The target is a DUF6318 domain-containing protein from Cellulosimicrobium, and the sequence used here may be just one domain of it. Its binding site spans helices, strands and nearby loops, mixing hydrophobic side chains with charged ones.

Target sequence: MERDDAEGAAAAAEYFLELYPYVMATGDTADWEAMSHSQCDTCSDFLEQARTISLRDDVFSGGTVAATVDEPGRYVRDEATGLQPLDLTFEQEPISIVDRDGAEVFSTSMESDTRRVEMGTLDGEWIVVTIGEIPS

Starting nanobody (VHH): QVQLVETGGGLVQAGGSLRLSCATSGFTLSKAYSGWYRQAPGKERELVASITTTGRTYYADSVKGRFTISRDNAKNTISLEMNSLKPDDTAVYYCNILFSSNLFISNWGQGTQVTVSS

The two are predicted to dock like this:
Amino acid sequence: MERDDAEGAAAAAEYFLELYPYVMATGDTADWEAMSHSQCDTCSDFLEQARTISLRDDVFSGGTVAATVDEPGRYVRDEATGLQPLDLTFEQEPISIVDRDGAEVFSTSMESDTRRVEMGTLDGEWIVVTIGEIPS
Amino acid sequence: QVQLVETGGGLVQAGGSLRLSCATSGFTLSKAYSGWYRQAPGKERELVASITTTGRTYYADSVKGRFTISRDNAKNTISLEMNSLKPDDTAVYYCNILFSSNLFISNWGQGTQVTVSS
């Protein structure tokens, strides 16, 4: 197994999720679009969140994400699909969204959780194919 | 696990009315920003109505004035009242969550078919 491939996949997955507050606050979806597989439902949902905020001139604040894949080399690429599965742990600071009239749209508190991310490649670059909950 | 189950679709004459219901579980609906979507054959899924945690509502121009979204936190339901239905409203209707928790993962339900005949 090539640990460099798993390390690269992990770094890309971490970067993708750490972009979340930037994309939501600015509406700059270019990197997410380039890194999202067309069949990634969660990626599409994230893009729809950003589009909705931008369309309504909502103000997004907070939401800094710290994402980590522990020991990426322990994950084995799926031979049938070629996808690299990774379990990613994140911490996210509270989110606040208010609309242009100052009314609260949405808010959270500090949260920590884990996601299963499946990474693939397109034109030599890592892309996100799925983001889901950890199988039990 | 997040679950969203749509009901209330059917066949209706143009000008008629339907009320869709979305049963939710696996998250706190009162803290969720929720919406109704639709997808006609060969088209992209589109957001037609949404409701914030404080009850503020937003509608697509194509349905404004005809559709009303509501939420009942005690019953864990999101509803869509559809009046003055047109053949162009024919689609599979889905409910889903835009925001609920940090990096929220939702699951699309099977949807409920609405068919409006002329």

Residues are numbered sequentially along each chain, not by an antibody scheme, and all substitutions are in the binder. Structures and outcomes alike were computed, not measured, with each change judged by how a prediction model scored the interface.

At the start, the binder's CDR1 and CDR2 lay near target R56 and V105, with binder R56 forming salt bridges to target D99 and D101. In CDR3, F99 and L103 rested against hydrophobic patches. This design served as the current lead until a candidate beat it.

Y58L+S101M left predicted affinity about the same, so the lead stood. In CDR2, leucine gave up tyrosine's hydrogen bond to target D99 but touched target L55 as well as R56. Position 101 in CDR3 only grazed the target either way. The hydrogen bond may be dispensable, or new contacts may have offset its loss.

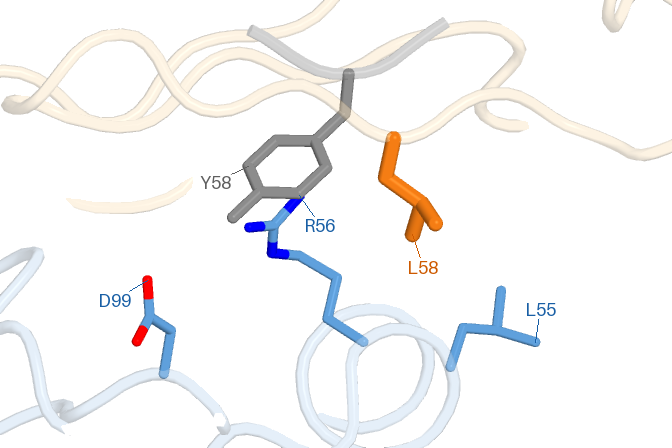
Y58L near target L55, R56 and D99, with the old side chain gray, the new one orange and target residues blue. These views use one predicted model apiece and draw its polar contacts as dashes; some don't hold up in repeat predictions, and the text doesn't count them.

L98Y+S100V, both in CDR3, was far inferior by the score. Tyrosine kept leucine's contact with target T52 and its backbone hydrogen bond to Q49, while valine, like serine, only brushed the target. Binder Y33 lost touch with target V105, but the contacts hardly explain so large a drop.

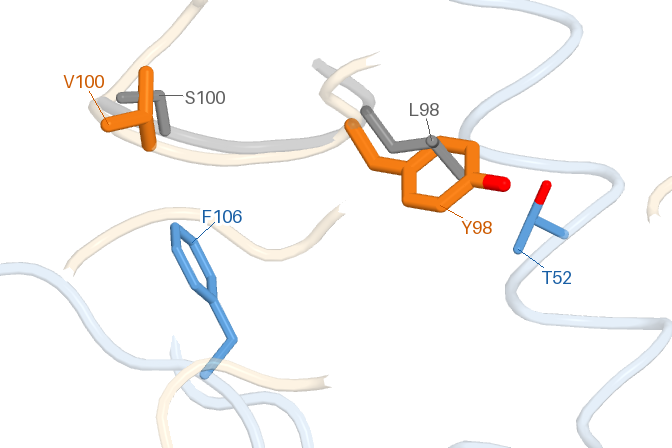
L98Y+S100V beside target T52 and F106.

S100G was predicted to strengthen binding and became the current lead. Glycine barely reached target F106, and binder N102 lost a hydrogen bond to the backbone of target S109. With no contact gained, the benefit may come from glycine letting CDR3 bend more comfortably.

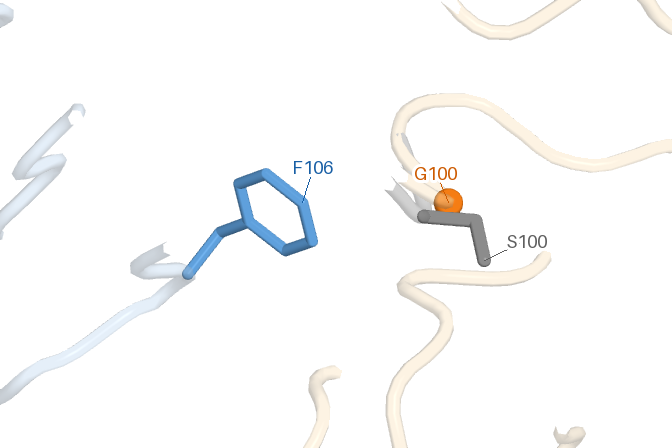
S100G beside target F106.

With T53I+T54S in CDR2, predicted affinity rose, and both were carried forward. In the lead, the two threonines had made only glancing contact. Isoleucine now lay against target E104, V105 and F106, with a backbone-to-backbone hydrogen bond to V105, while serine touched E104 and hydrogen-bonded to its backbone. Together they seem to fasten CDR2 along the target's strand.

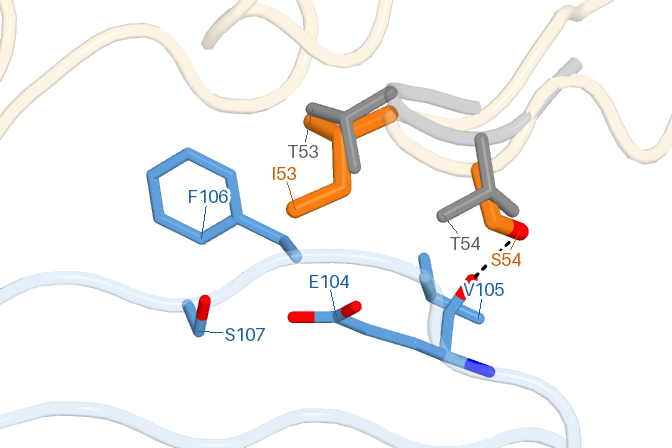
T53I+T54S along target E104, V105, F106 and S107.

Y58N+F99A proved inferior by the score. Binder F99 had reached target Q49, I53, I97 and F106, whereas alanine kept only F106. Asparagine lost tyrosine's hydrogen bond to target D99 and most of its contact with target R56. Removing a large ring from a hydrophobic patch is the likelier cost, though the pair was not separated.

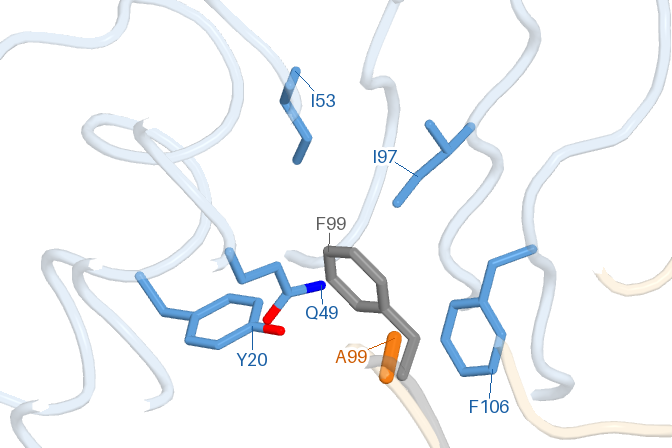
F99A among target Y20, Q49, I53, I97 and F106.

Predicted affinity fell sharply with Y33N+R56Y. Asparagine in CDR1 hydrogen-bonded to the backbone of target V105 and touched F106, but abandoned tyrosine's contacts with target R56. In CDR2, neutral tyrosine touched target A103 in place of arginine's salt bridges to D99 and D101. Binder I53 also lost its backbone bond, so several losses could have contributed.

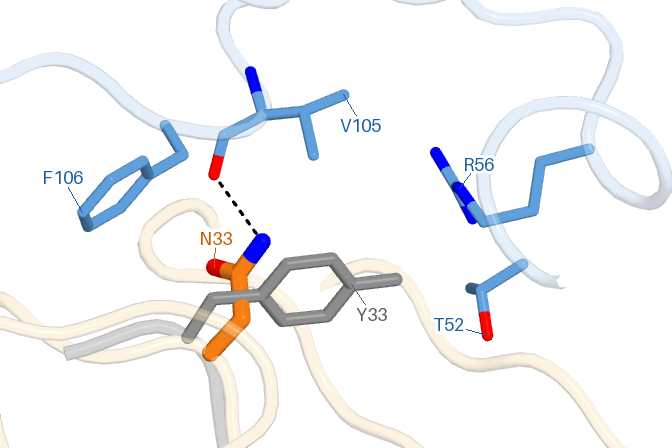
Y33N near target T52, R56, V105 and F106.

I53R+I105V was predicted to weaken binding greatly. Arginine kept target F106 and hydrogen-bonded to S107, but let go of E104 and V105, and binder S54 lost its bond to E104. In CDR3, the shorter valine held only target R115, where isoleucine had also reached T42, I131 and G132. New polar bonds apparently could not repay the lost packing.

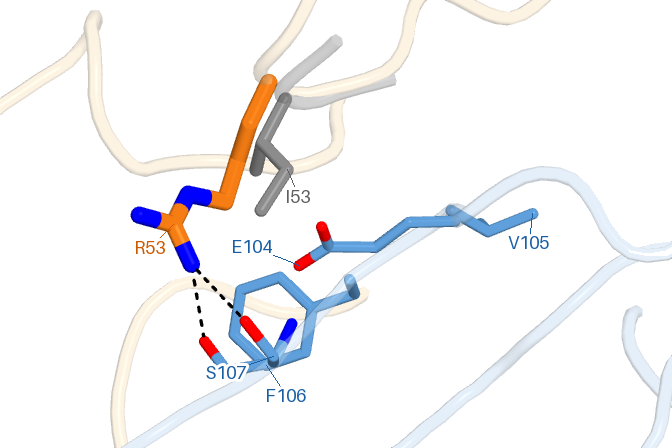
I53R beside target E104, V105, F106 and S107.

Y33F+G55D came out superior by the score and became the current lead. Phenylalanine dropped tyrosine's hydrogen bond to target R56, yet still lay against R56 and V105 and added target T52. Position 55 in CDR2 had no lasting contact before or after. Elsewhere, binder F99 gained target M24 and binder R56 gained A103, while binder Y58 lost its contacts. The ring may matter more than the hydroxyl, although the aspartate could have helped indirectly.

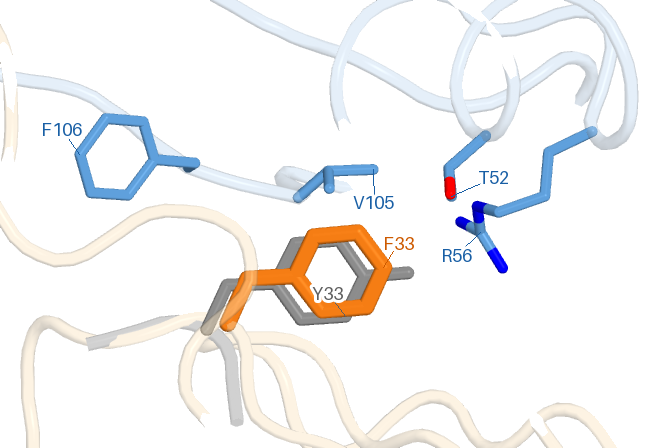
Y33F among target T52, R56, V105 and F106.

N96F+G100S lowered predicted affinity. Phenylalanine, at the base of CDR3, reached target D45 where asparagine had made no stable contact, but a ring is a poor partner for a carboxylate. Serine, like glycine, only skimmed target F106. Restoring it undid an earlier gain, which may account for some of the decline.

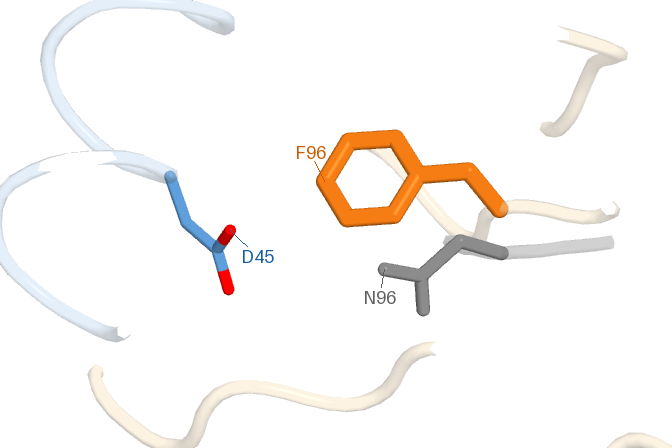
N96F beside target D45.

S54G was inferior to the lead by the score. Glycine lost serine's packing and hydrogen bond with target E104, and neighboring binder I53 lost its backbone bond to target V105. Tested alone, this change suggests that the serine helps hold CDR2 against the strand.

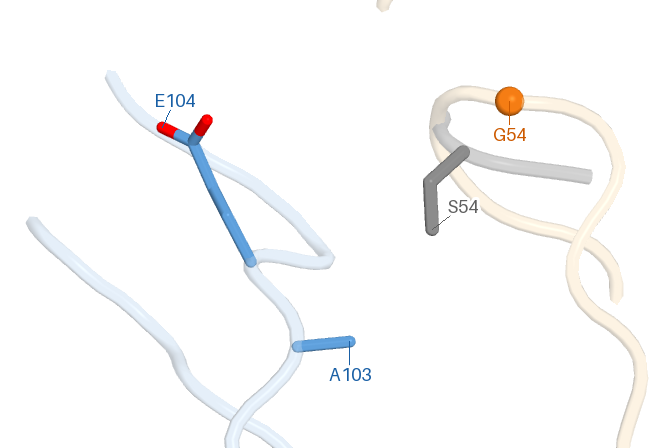
S54G near target A103 and E104.

S50D+T52H, both in CDR2, brought a steep fall in predicted affinity. Aspartate formed a salt bridge with target R56, which serine had scarcely touched. Histidine kept threonine's contact with target V105 and added a hydrogen bond to that same arginine. Meanwhile, binder S54, F99 and N102 each lost a packing contact, so these attractive additions may have disturbed the wider fit.

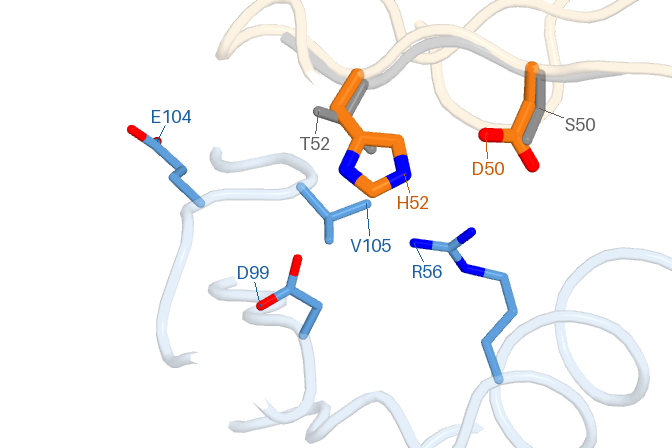
S50D+T52H near target R56, D99, E104 and V105.

L103I was predicted to weaken binding. Leucine had nestled among target L17, Y20, F46 and F90. Isoleucine kept Y20, F90 and the backbone hydrogen bond to R115 and picked up Q92, but missed L17 and F46. Branching closer to the backbone probably suits this pocket less well.

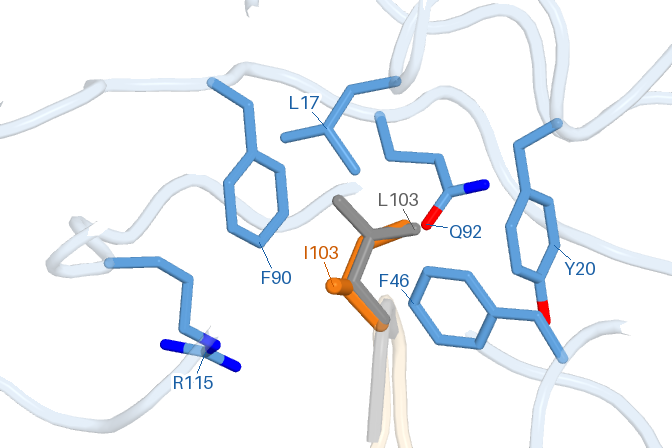
L103I among target L17, Y20, F46, F90, Q92 and R115.

By the score, F99R+L103P was far inferior. The binder shifted on the target, arginine kept only a faint touch on F106 out of phenylalanine's whole patch, and proline made no lasting contact. A charge is ill suited to a hydrophobic patch, and proline has no backbone NH to donate, so either could have unseated CDR3.

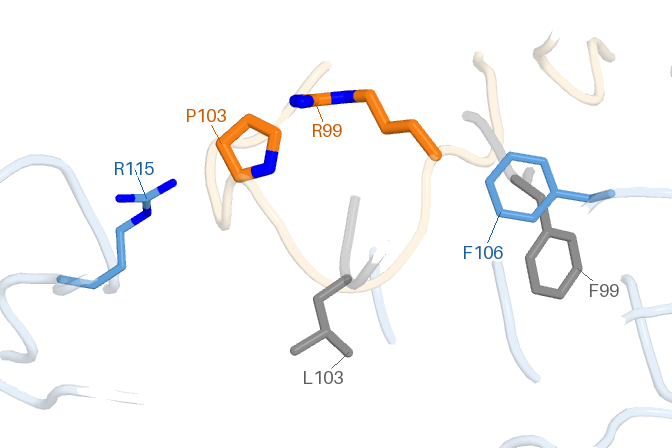
F99R+L103P near target F106 and R115, with the old binder laid onto the new pose.

With I53L, predicted affinity dropped heavily. Leucine still touched target V105 and F106, but lost E104 and the backbone bond to V105, and binder S54 no longer rested on E104. Isoleucine's branching favors an extended backbone, which may explain why an equally hydrophobic isomer could not replace it.

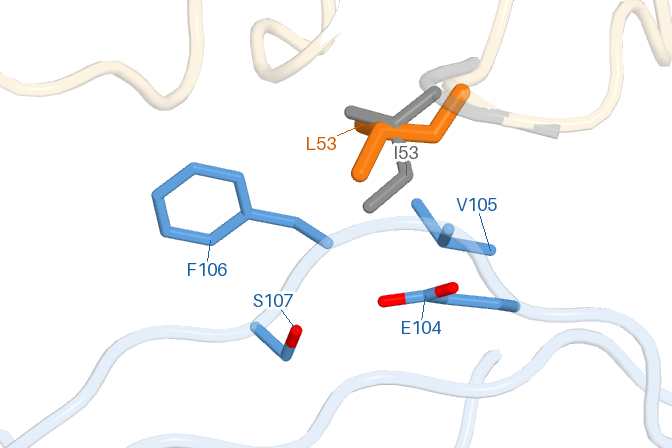
I53L along target E104, V105, F106 and S107.

F33L+S101Y scored as inferior to the lead. Leucine retained target V105 but lost the ring's contacts with target T52 and R56. Tyrosine hydrogen-bonded to target E133, where serine had only grazed F106 and T108. That bond seemingly did not make up for the reduced packing.

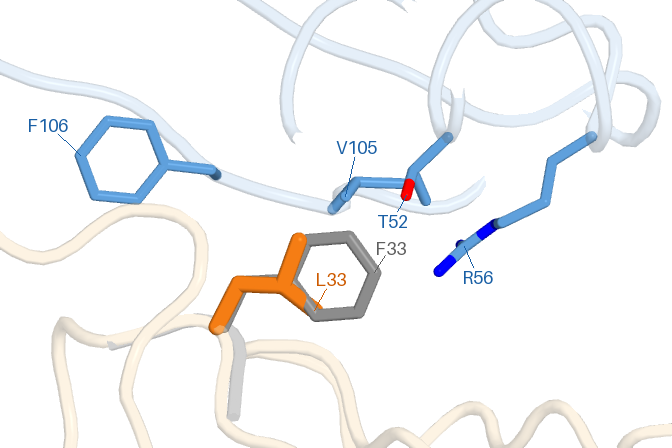
F33L near target T52, R56, V105 and F106.

L103F reduced predicted affinity. The ring kept all of leucine's partners and added target V65 and Q92, but binder N102 lost its hydrogen bond to target T108, and binder I105 lost target T42. The larger residue may have pushed its neighbors out of place, a reminder that more contacts need not mean a better fit.

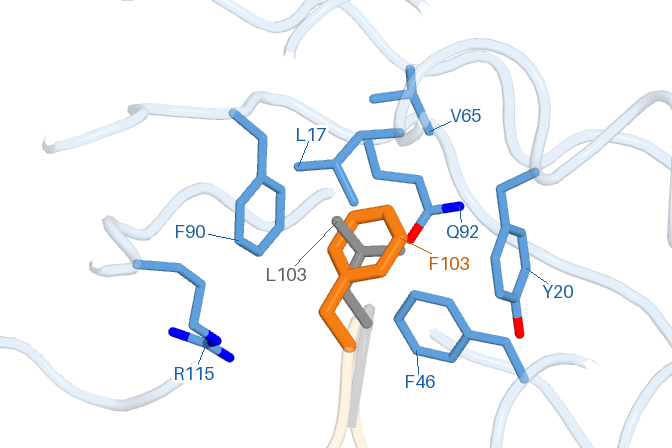
L103F among target L17, Y20, F46, V65, F90, Q92 and R115.

F33K was predicted to weaken binding severely. The complex could not be placed reliably, so lysine's contacts are unknown. Phenylalanine had lain against target T52, R56 and V105, and a positive charge beside that arginine is a plausible cause.

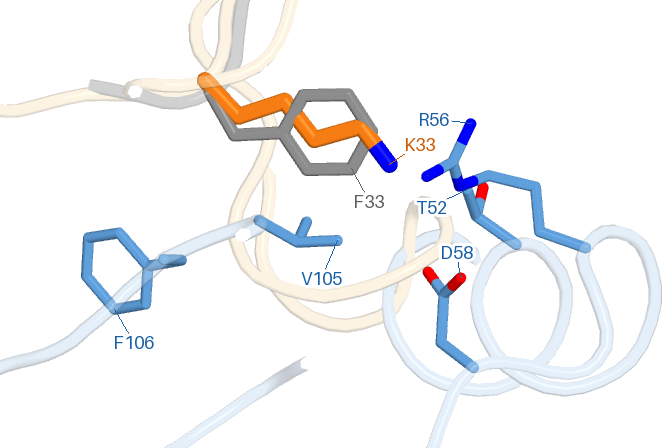
F33K laid onto the earlier design's pose, near target T52, R56, D58, V105 and F106.

The best design carried Y33F+T53I+T54S+G55D+S100G. It was far superior to the start by the score, and its interface was modelled with confidence.

Final sequence: QVQLVETGGGLVQAGGSLRLSCATSGFTLSKAFSGWYRQAPGKERELVASITISDRTYYADSVKGRFTISRDNAKNTISLEMNSLKPDDTAVYYCNILFGSNLFISNWGQGTQVTVSS

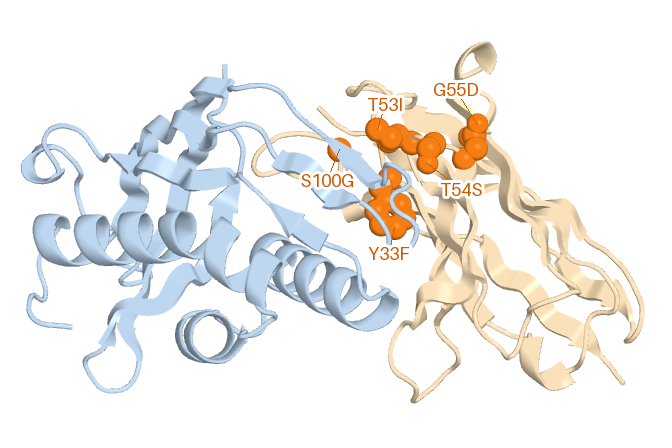
The final complex, with the target pale blue, the binder pale orange and side chains that differ from the start shown as orange spheres.

For this target, the predictions favor close-fitting hydrophobic side chains supported by backbone hydrogen bonds. In CDR1, that means an aromatic ring at 33 against target T52, R56 and V105. In CDR2, it means isoleucine at 53 and serine at 54 along target E104 to F106. In CDR3, it means leucine at 103 in the pocket of target L17, Y20, F46 and F90, with glycine at 100.

Binder R56, paired with target D99 and D101, F99 on its hydrophobic patch, and I105 near target I131 also look worth keeping, though each was changed only alongside another position. Binder L98 and N102 add hydrogen bonds to target Q49, Q92, T108 and R115.

The predictions argue against positive charge at binder 33, 53 or 99, against shrinking the hydrophobic anchors, and against adding polar bonds at the expense of packing. At 53 and 103, even exchanging leucine and isoleucine lowered predicted affinity, so shape appears to matter as much as hydrophobicity.